User: How does a nanobody grip a surface where exposed nonpolar side chains lie beside acidic loops that water already solvates well? That is the problem at this site on Peptidase E from Pseudomonadota.

Target: MRLYLSSYRLGSHKDRVLELLQGGRRAAIIENALDYIPDEARRKYQATVYDPKGEFSNLGIAAESLDLKHYFGDPDGLETTLDKFDLVWVLGGNSFLLRRAMKQSGFDHVIARLLRDDAIVYGGFSAGAVVMAPTLKGIDLMDDPEQLAADYDPEIVWEGLGIVDFSIVPHYRSDHSERETAENAVRFFEQSAMPFRAISDGEVIVVKDGTITLLPISALSSQVSEN

Starting binder: QVQLQESGGGLVQAGGSLRLSCAASGRDIRTSLMAWFRQTPGKEREFVAAIIPKEGITLYADSVKGRLTISRGNAKNTVSLQMNVLKPDDTAVYYCAAVPSTTPSTDLYWGQGTQVTVSS

Here is the predicted structure of the unmutated complex.
């Protein structure tokens, strides 16, 4: 199992993605956490705010979009498509909306199988990391659990993918609009005695060969350039 | 369930400024995507600006970038559009909009609109 779970975008450890890929060069970009954004605003977001295809191209990774909505009710078609890729990169947005997309497409079952077989790397940030937990309980302090979009099932999916056995709180003590809600989520997990890990923007949780490693923010630019 | 009320429109000379405000009721909009659109007679509504609750990101149409600024308003549960260096082409009805969270639709909730008229 190979995971790259970031607080914000690729964080400060881009070269670790290449190490996890072990020579793989094809990525699927999953943006369904952003499906609540109207089309015009979403096109502008993709053009001016975050370009994951360009980011991966600079790493020598060919990335293409994979819209889980095309696979609602078609888990076998999704599995066939995912066999073409070495990496999934799952964007941030609304964690509950993303989790619904994963259920309705069967991605939750397909990815769990592919990860057990060590057939793919799972990468994601913010919502894309959060959904790997056993439950989304507590994340409703950060994301609206009732957020919907066209063709989505309105029933809230509280169960996470359960790929890791702890909850993840992104944007913890970061220069980010969710800084306050991240503090609230941490307080909830502490008071409920639920296992969790809080990560700041720039930090990454890497899972490889049964080992879970927190990669702190790189303090030195010369260290980043040497890797 | 959300109700939106725009204010601050009016007549202004070219090069002037206006500040539009949108007050929301029926729901807390801090967790909602909020947007401004505008419409001239005989044309479709045109995207102007949006503010995304996640990451605090603001987005602008190319025609208004650098002149218009969307922000959370000073009053609770408001969104504002600061309009500077106004041009006659900015003359339109301006609509505040919110993304619904409780329906299976991407249709926006709309305010009634406020008229902005820029004289040359």
């Amino acid at each position: 199992m190979r995971l790259y779970l970031s607080s914000y975008r690729l964080g400060s450890h881009k070269d670790r993605v290449l190490e996890l890929l072990q020579g793989g060069r094809r990525a699927a970009i999953i943006e369904n956490a952003l499906d609540y954004i109207p089309d015009e605003a979403r096109r502008k977001y993709q053009a001016t705010v975050y370009d994951p295809k360009g980011e991966f191209s600079n790493l020598g990774i060919a990335a293409e979009s994979l819209d889980l909505k095309h696979y609602f009710g078609d888990p076998d078609g999704l599995e066939t498509t995912l066999d073409k890729f070495d990496l999934v990169w799952v964007l941030g947005g609304n964690s509950f909306l993303l989790r619904r997309a994963m259920k309705q497409s069967g991605f939750d079952h397909v990815i769990a199988r592919l990860l057990r077989d060590d057939a793919i790397v799972y990468g994601g940030f913010s919502a894309g990391a959060v959904v790997m937990a056993p439950t989304l309980k507590g994340i409703d302090l950060m994301d609206d659990p009732e957020q919907l979009a066209a063709d989505y099932d309105p029933e809230i999916v509280w169960e996470g993918l359960g790929i890791v056995d702890f909850s993840i709180v992104p944007h913890y003590r970061s220069d980010h609009s969710e800084r306050e809600t991240a503090e609230n989520a941490v307080r909830f997990f502490e008071q409920s005695a639920m296992p969790f890990r809080a990560i700041s923007d720039g930090e990454v949780i890497v899972v490889k060969d049964g080992t879970i490693t927190l990669l702190p923010i790189s303090a030195l630019s010369s260290q980043v350039s040497e890797n | 369930q959300v109700q939106l009320q725009e204010s601050g429109g009016g007549l202004v000379q070219a090069g002037g400024s206006l500040r539009l405000s949108c007050a929301a009721s029926g729901r807390d909009i801090r967790t909602s995507l909020m947007a401004w659109f505008r419409q001239t007679p005989g044309k479709e509504r045109e995207f102007v600006a949006a503010i995304i609750p996640k990451e605090g990101i603001t987005l602008y149409a190319d025609s208004v970038k650098g002149r218009l600024t969307i922000s959370r308003g000073n009053a609770k549960n408001t969104v504002s559009l600061q309009m500077n260096v106004l041009k006659p082409d900015d003359t339109a009805v301006y609509y505040c909009a919110a993304v619904p969270s409780t329906t299976p639709s991407t249709d926006l909730y709309w305010g009634q609109g406020t008229q902005v008229t820029v004289s040359s």

Reply: It has to combine packing with polar partners that replace the displaced water. All structures and binding effects here are predicted from modelled interfaces, not measured. Numbering runs sequentially along each chain, with no antibody scheme. Each round edits the best binder so far, called the template, and is compared with it.

User: What is the expected outcome of P to T at position 100 with S to A at position 101?

Reply: Probably unchanged binding, so the template stays. In CDR3, T100 loses proline's backbone hydrogen bond to target Q147. A101 still packs against Q147 but drops the backbone pairing with target L148. Binder K54 gains contact with target G93, which may compensate.

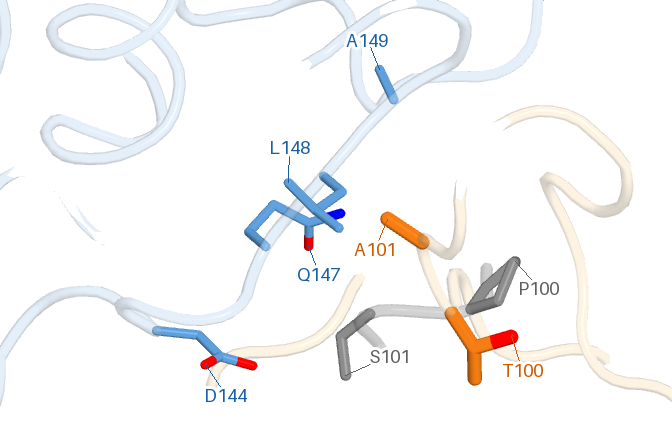
P to T at position 100 and S to A at position 101 (old side chains gray, new orange), with target D144, Q147, L148 and A149 in blue. Only one of the repeated predictions is pictured each time, with dashes for its possible hydrogen bonds; the text goes by what most predictions agree on, which may be fewer bonds.

User: Do T to I at position 103 and P to F at position 104 strengthen or weaken the complex?

Reply: They are predicted to weaken it. Both original CDR3 residues only graze the target loop around L148, and the variant cannot be placed reliably. Losing proline's rigidity may unsettle CDR3.

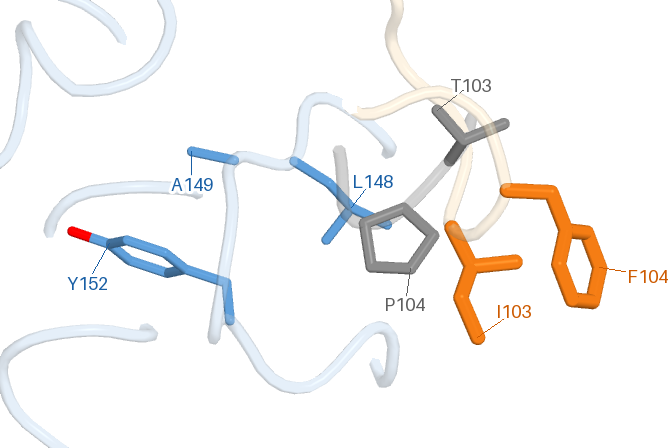
T to I at position 103 and P to F at position 104, overlaid on the template's pose near target L148, A149 and Y152.

User: What would you anticipate from L to F at position 108?

Reply: An improvement in predicted binding, so F108 joins the template. Either side chain at this CDR3 position rests on target P38, but an aromatic face plausibly fits the proline ring better. Elsewhere, binder I52 gains packing on target Y36, and binder K54 and S101 gain hydrogen bonds to target G93 and Q147, respectively. Binder F47 loses contact with target A41.

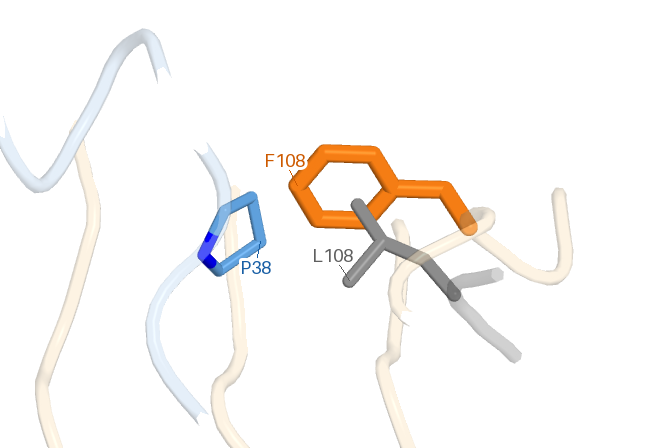
L to F at position 108, beside target P38.

User: What is expected from S to T at position 101 with S to G at position 105?

Reply: Probably diminished binding. Template S101 hydrogen-bonds to target D144 and, through its backbone, to Q147 and L148, while binder S105 merely brushes the target. The variant has no dependable pose, but threonine's branch could crowd that network, or glycine could loosen CDR3.

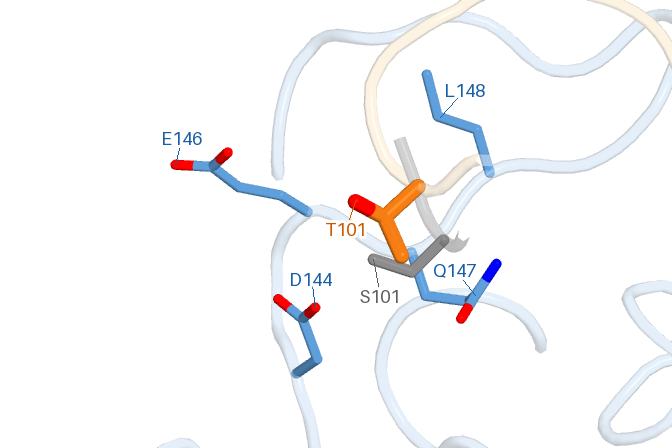
S to T at position 101, with target D144, E146, Q147 and L148.

User: Does S to N at position 101 alone strengthen or weaken the complex?

Reply: It weakens it, according to the prediction. N101 keeps the hydrogen bond to target D144 but loses the backbone bonds to target Q147 and L148, and binder I52 slips off target Y36. In this template, the longer side chain may displace the loop.

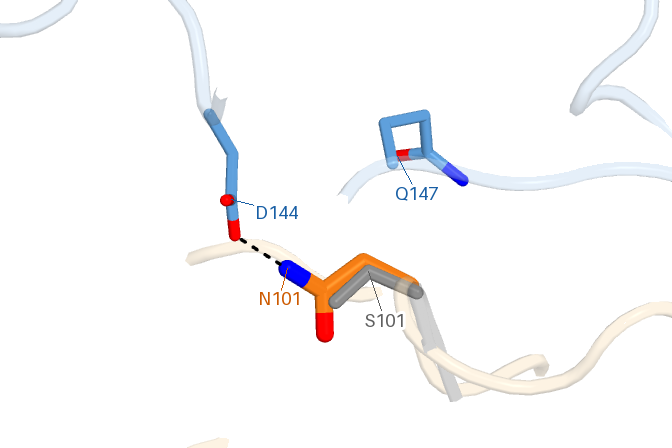
S to N at position 101, with target D144 and Q147.

User: What if you tried L to W at position 33, I to E at position 52 and L to R at position 59?

Reply: I would expect a steep decline. In CDR1, L33 covers target I37 and P38. In CDR2, I52 meets target Y36, I37 and Y45, while L59 lies along target A41, K44 and Y45. No credible arrangement emerges for the variant. Added bulk and charge probably suit this largely nonpolar patch poorly.

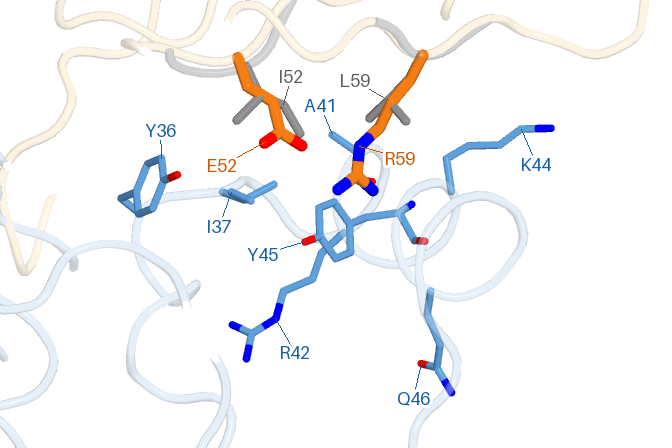
I to E at position 52 and L to R at position 59, overlaid on the template's pose near target Y36, I37, A41, K44 and Y45.

User: What is the likely outcome of L to E at position 33, L to Y at position 59 and T to Y at position 102?

Reply: Much weaker predicted binding. Both leucines pack on that same patch, whereas T102 in CDR3 hardly reaches target E146 and L148. Burying glutamate could be costly, but without a trustworthy pose or separate edits, the cause stays open.

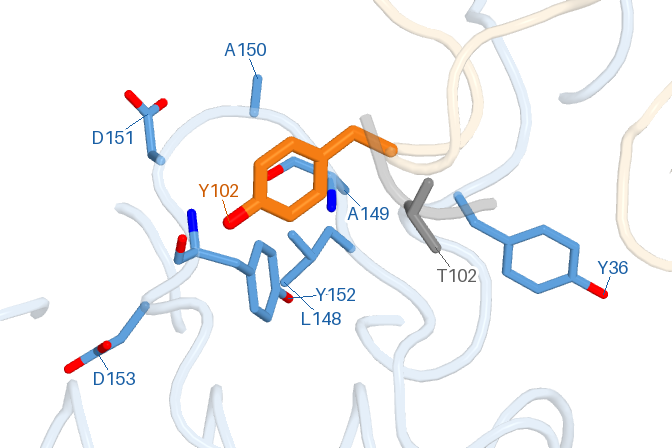
T to Y at position 102, overlaid on the template's pose near target Y36 and L148 through D153.

User: Do L to F at position 33, S to N at position 101 and T to Q at position 103 strengthen or weaken the complex?

Reply: They strengthen it in the model, and all three enter the template. F33 packs on target P38 and A41, where leucine met I37 and P38. N101 now retains serine's hydrogen bonds, and Q103 stays peripheral, near target L148 and A149. Aromatic packing may help, but this round isolates no edit.

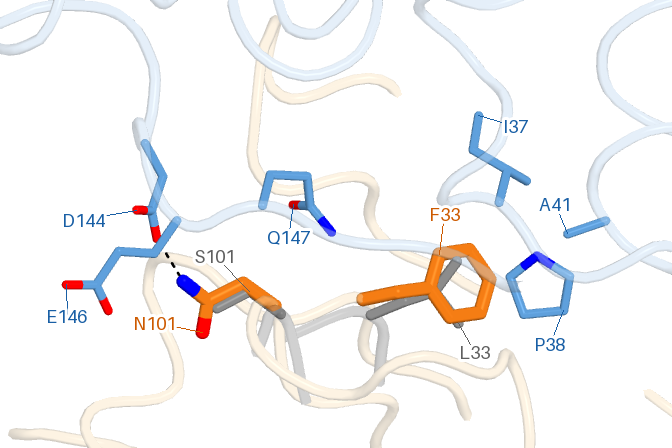
L to F at position 33 and S to N at position 101, with target I37, P38, A41, D144, E146 and Q147.

User: What would you anticipate from T to A at position 102 with S to I at position 105?

Reply: A large decline in predicted binding. Binder T102 only skims target E146 and L148, as binder S105 does target A149 and A150. The variant's placement is uncertain, and these faint contacts do not explain the loss.

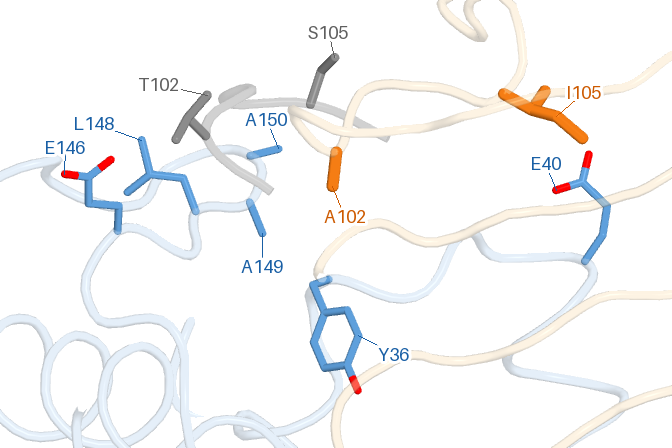
T to A at position 102 and S to I at position 105, overlaid on the template's pose near target E146, L148, A149 and A150.

User: What is expected from F to D at position 33, P to R at position 53 and T to Y at position 106?

Reply: Binding is predicted to fall sharply. Binder F33 and CDR3's T106 sit against target P38, and CDR2's P53 against target Y36. No reliable pose is found after the edits. Aspartate on a nonpolar surface is one suspect, though arginine or tyrosine could also cause crowding.

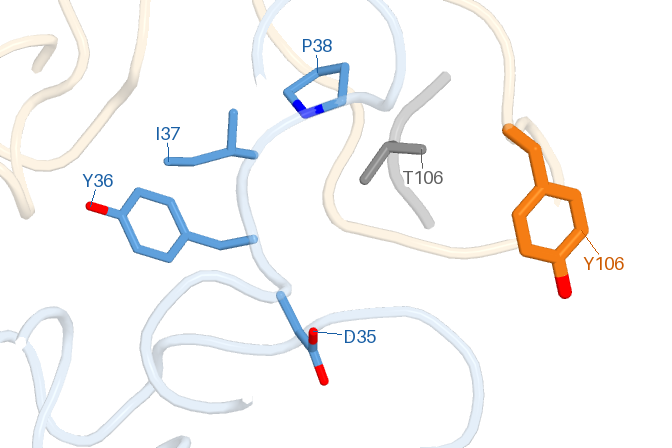
T to Y at position 106, overlaid on the template's pose near target D35 through P38.

User: Does T to P at position 106 strengthen or weaken the complex?

Reply: It is predicted to weaken it. Proline gives up threonine's packing on target P38 and only grazes target A150, while binder L59 loses contact with target K44. The constrained backbone may redirect CDR3.

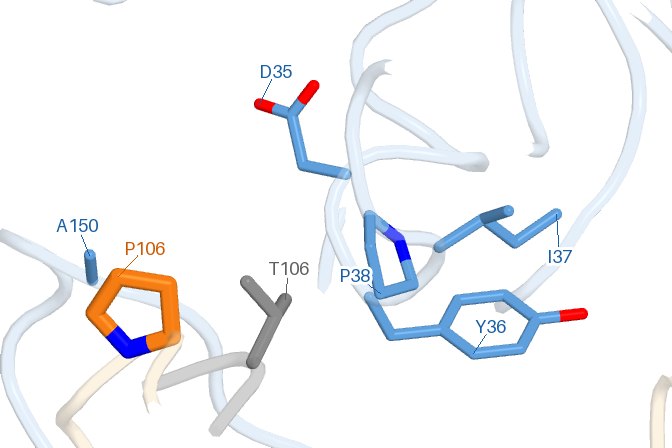
T to P at position 106, with target D35 through P38 and A150.

User: What if you tried F to L at position 33, I to M at position 57 and T to A at position 102?

Reply: I would expect a large decline. The edits remove the aromatic ring from target P38 and A41, and replace CDR2's branched I57, which packs on target Y45 and V49. The new pose is unresolved. Binder A102 also appeared in an earlier steep loss, but never alone.

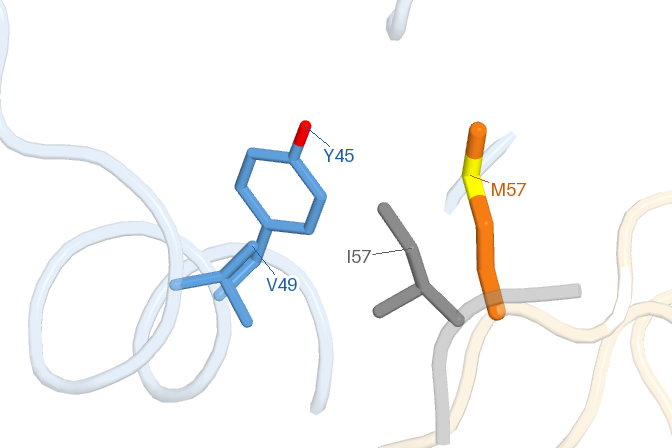
I to M at position 57, overlaid on the template's pose near target Y45 and V49.

User: What is the expected outcome of N to S at position 101?

Reply: Probably unchanged binding, so N101 stays. Serine makes the same hydrogen bonds to target D144, Q147 and L148. This suggests that the gain accompanying N101 came from binder F33, Q103 or both.

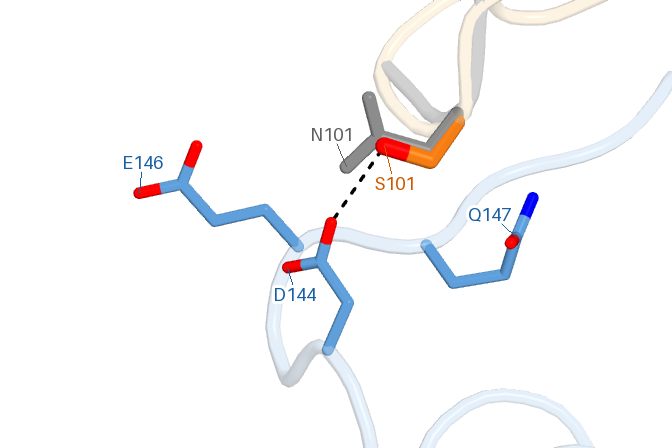
N to S at position 101, with target D144, E146 and Q147.

User: Do F to Y at position 33 and I to L at position 57 strengthen or weaken the complex?

Reply: They weaken the modelled complex. Y33 keeps target P38 and A41 and adds I37, and L57 still meets target Y45 and V49. Binder E55 loses its backbone hydrogen bond to target S177, but otherwise the contacts explain little.

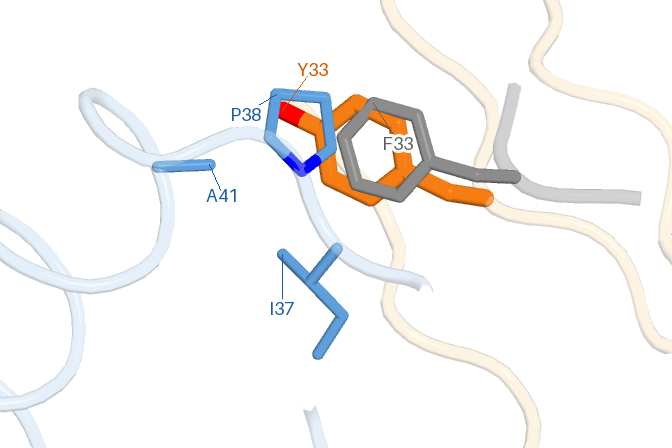
F to Y at position 33, with target I37, P38 and A41.

User: What would you anticipate from P to W at position 53 with G to Q at position 56?

Reply: A large predicted improvement, and both CDR2 edits are kept. Q56 packs against target S177, which glycine scarcely reached, while W53 loses proline's contact with target Y36 and finds no stable partner. In CDR1, R30 gains salt bridges to target D144 and E146. These may outweigh binder D28 approaching the like-charged E146 and binder E55 losing its bond to S177. The loops may have shifted, but neither edit can be credited alone.

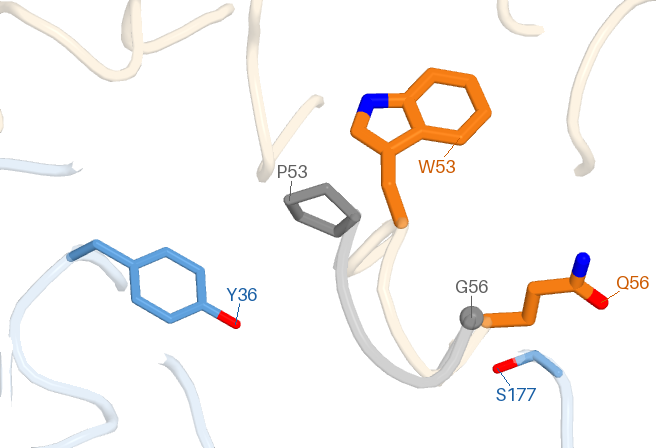
P to W at position 53 and G to Q at position 56, with target Y36 and S177.

User: Which design is best overall?

Reply: The one carrying F33, W53, Q56, N101, Q103 and F108. Its interface is confidently modelled, and its predicted binding is far better than the starting binder's.

Final binder: QVQLQESGGGLVQAGGSLRLSCAASGRDIRTSFMAWFRQTPGKEREFVAAIIWKEQITLYADSVKGRLTISRGNAKNTVSLQMNVLKPDDTAVYYCAAVPNTQPSTDFYWGQGTQVTVSS

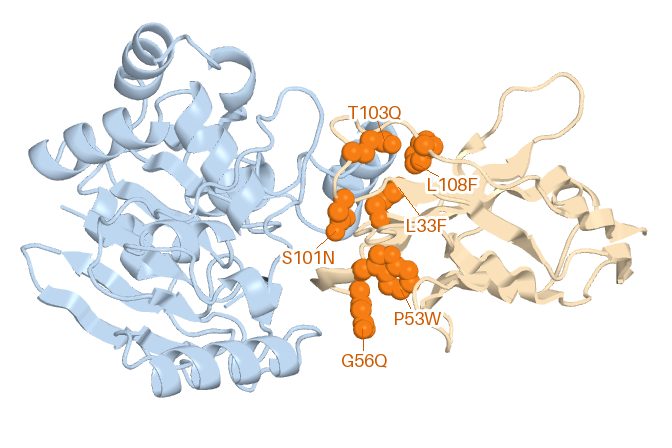
The final complex, with the target pale blue, the binder pale orange and side chains that differ from the start as orange spheres.

User: What does this target want from a binder?

Reply: The predictions favor phenylalanine at binder position 108, and probably at 33, gathered with T106 around target P38. Aliphatic binder residues I52, I57 and L59 cover the neighboring patch around target Y45. At binder position 101, serine or asparagine serves when the backbone bonds to target Q147 and L148 survive. Binder W53 and Q56 are favored as a pair.

Complementary charges complete the modelled interface, though no edit tests them directly. Binder R30 pairs with target D144 and E146, binder K54 with target D143 and E178, and binder D62 with target K44.

The predictions disfavor proline at binder position 106 and combinations that put charge on the nonpolar patch or replace binder I57. They also argue for caution at binder T102, P104 and S105, since a residue with little target contact is not necessarily free to change.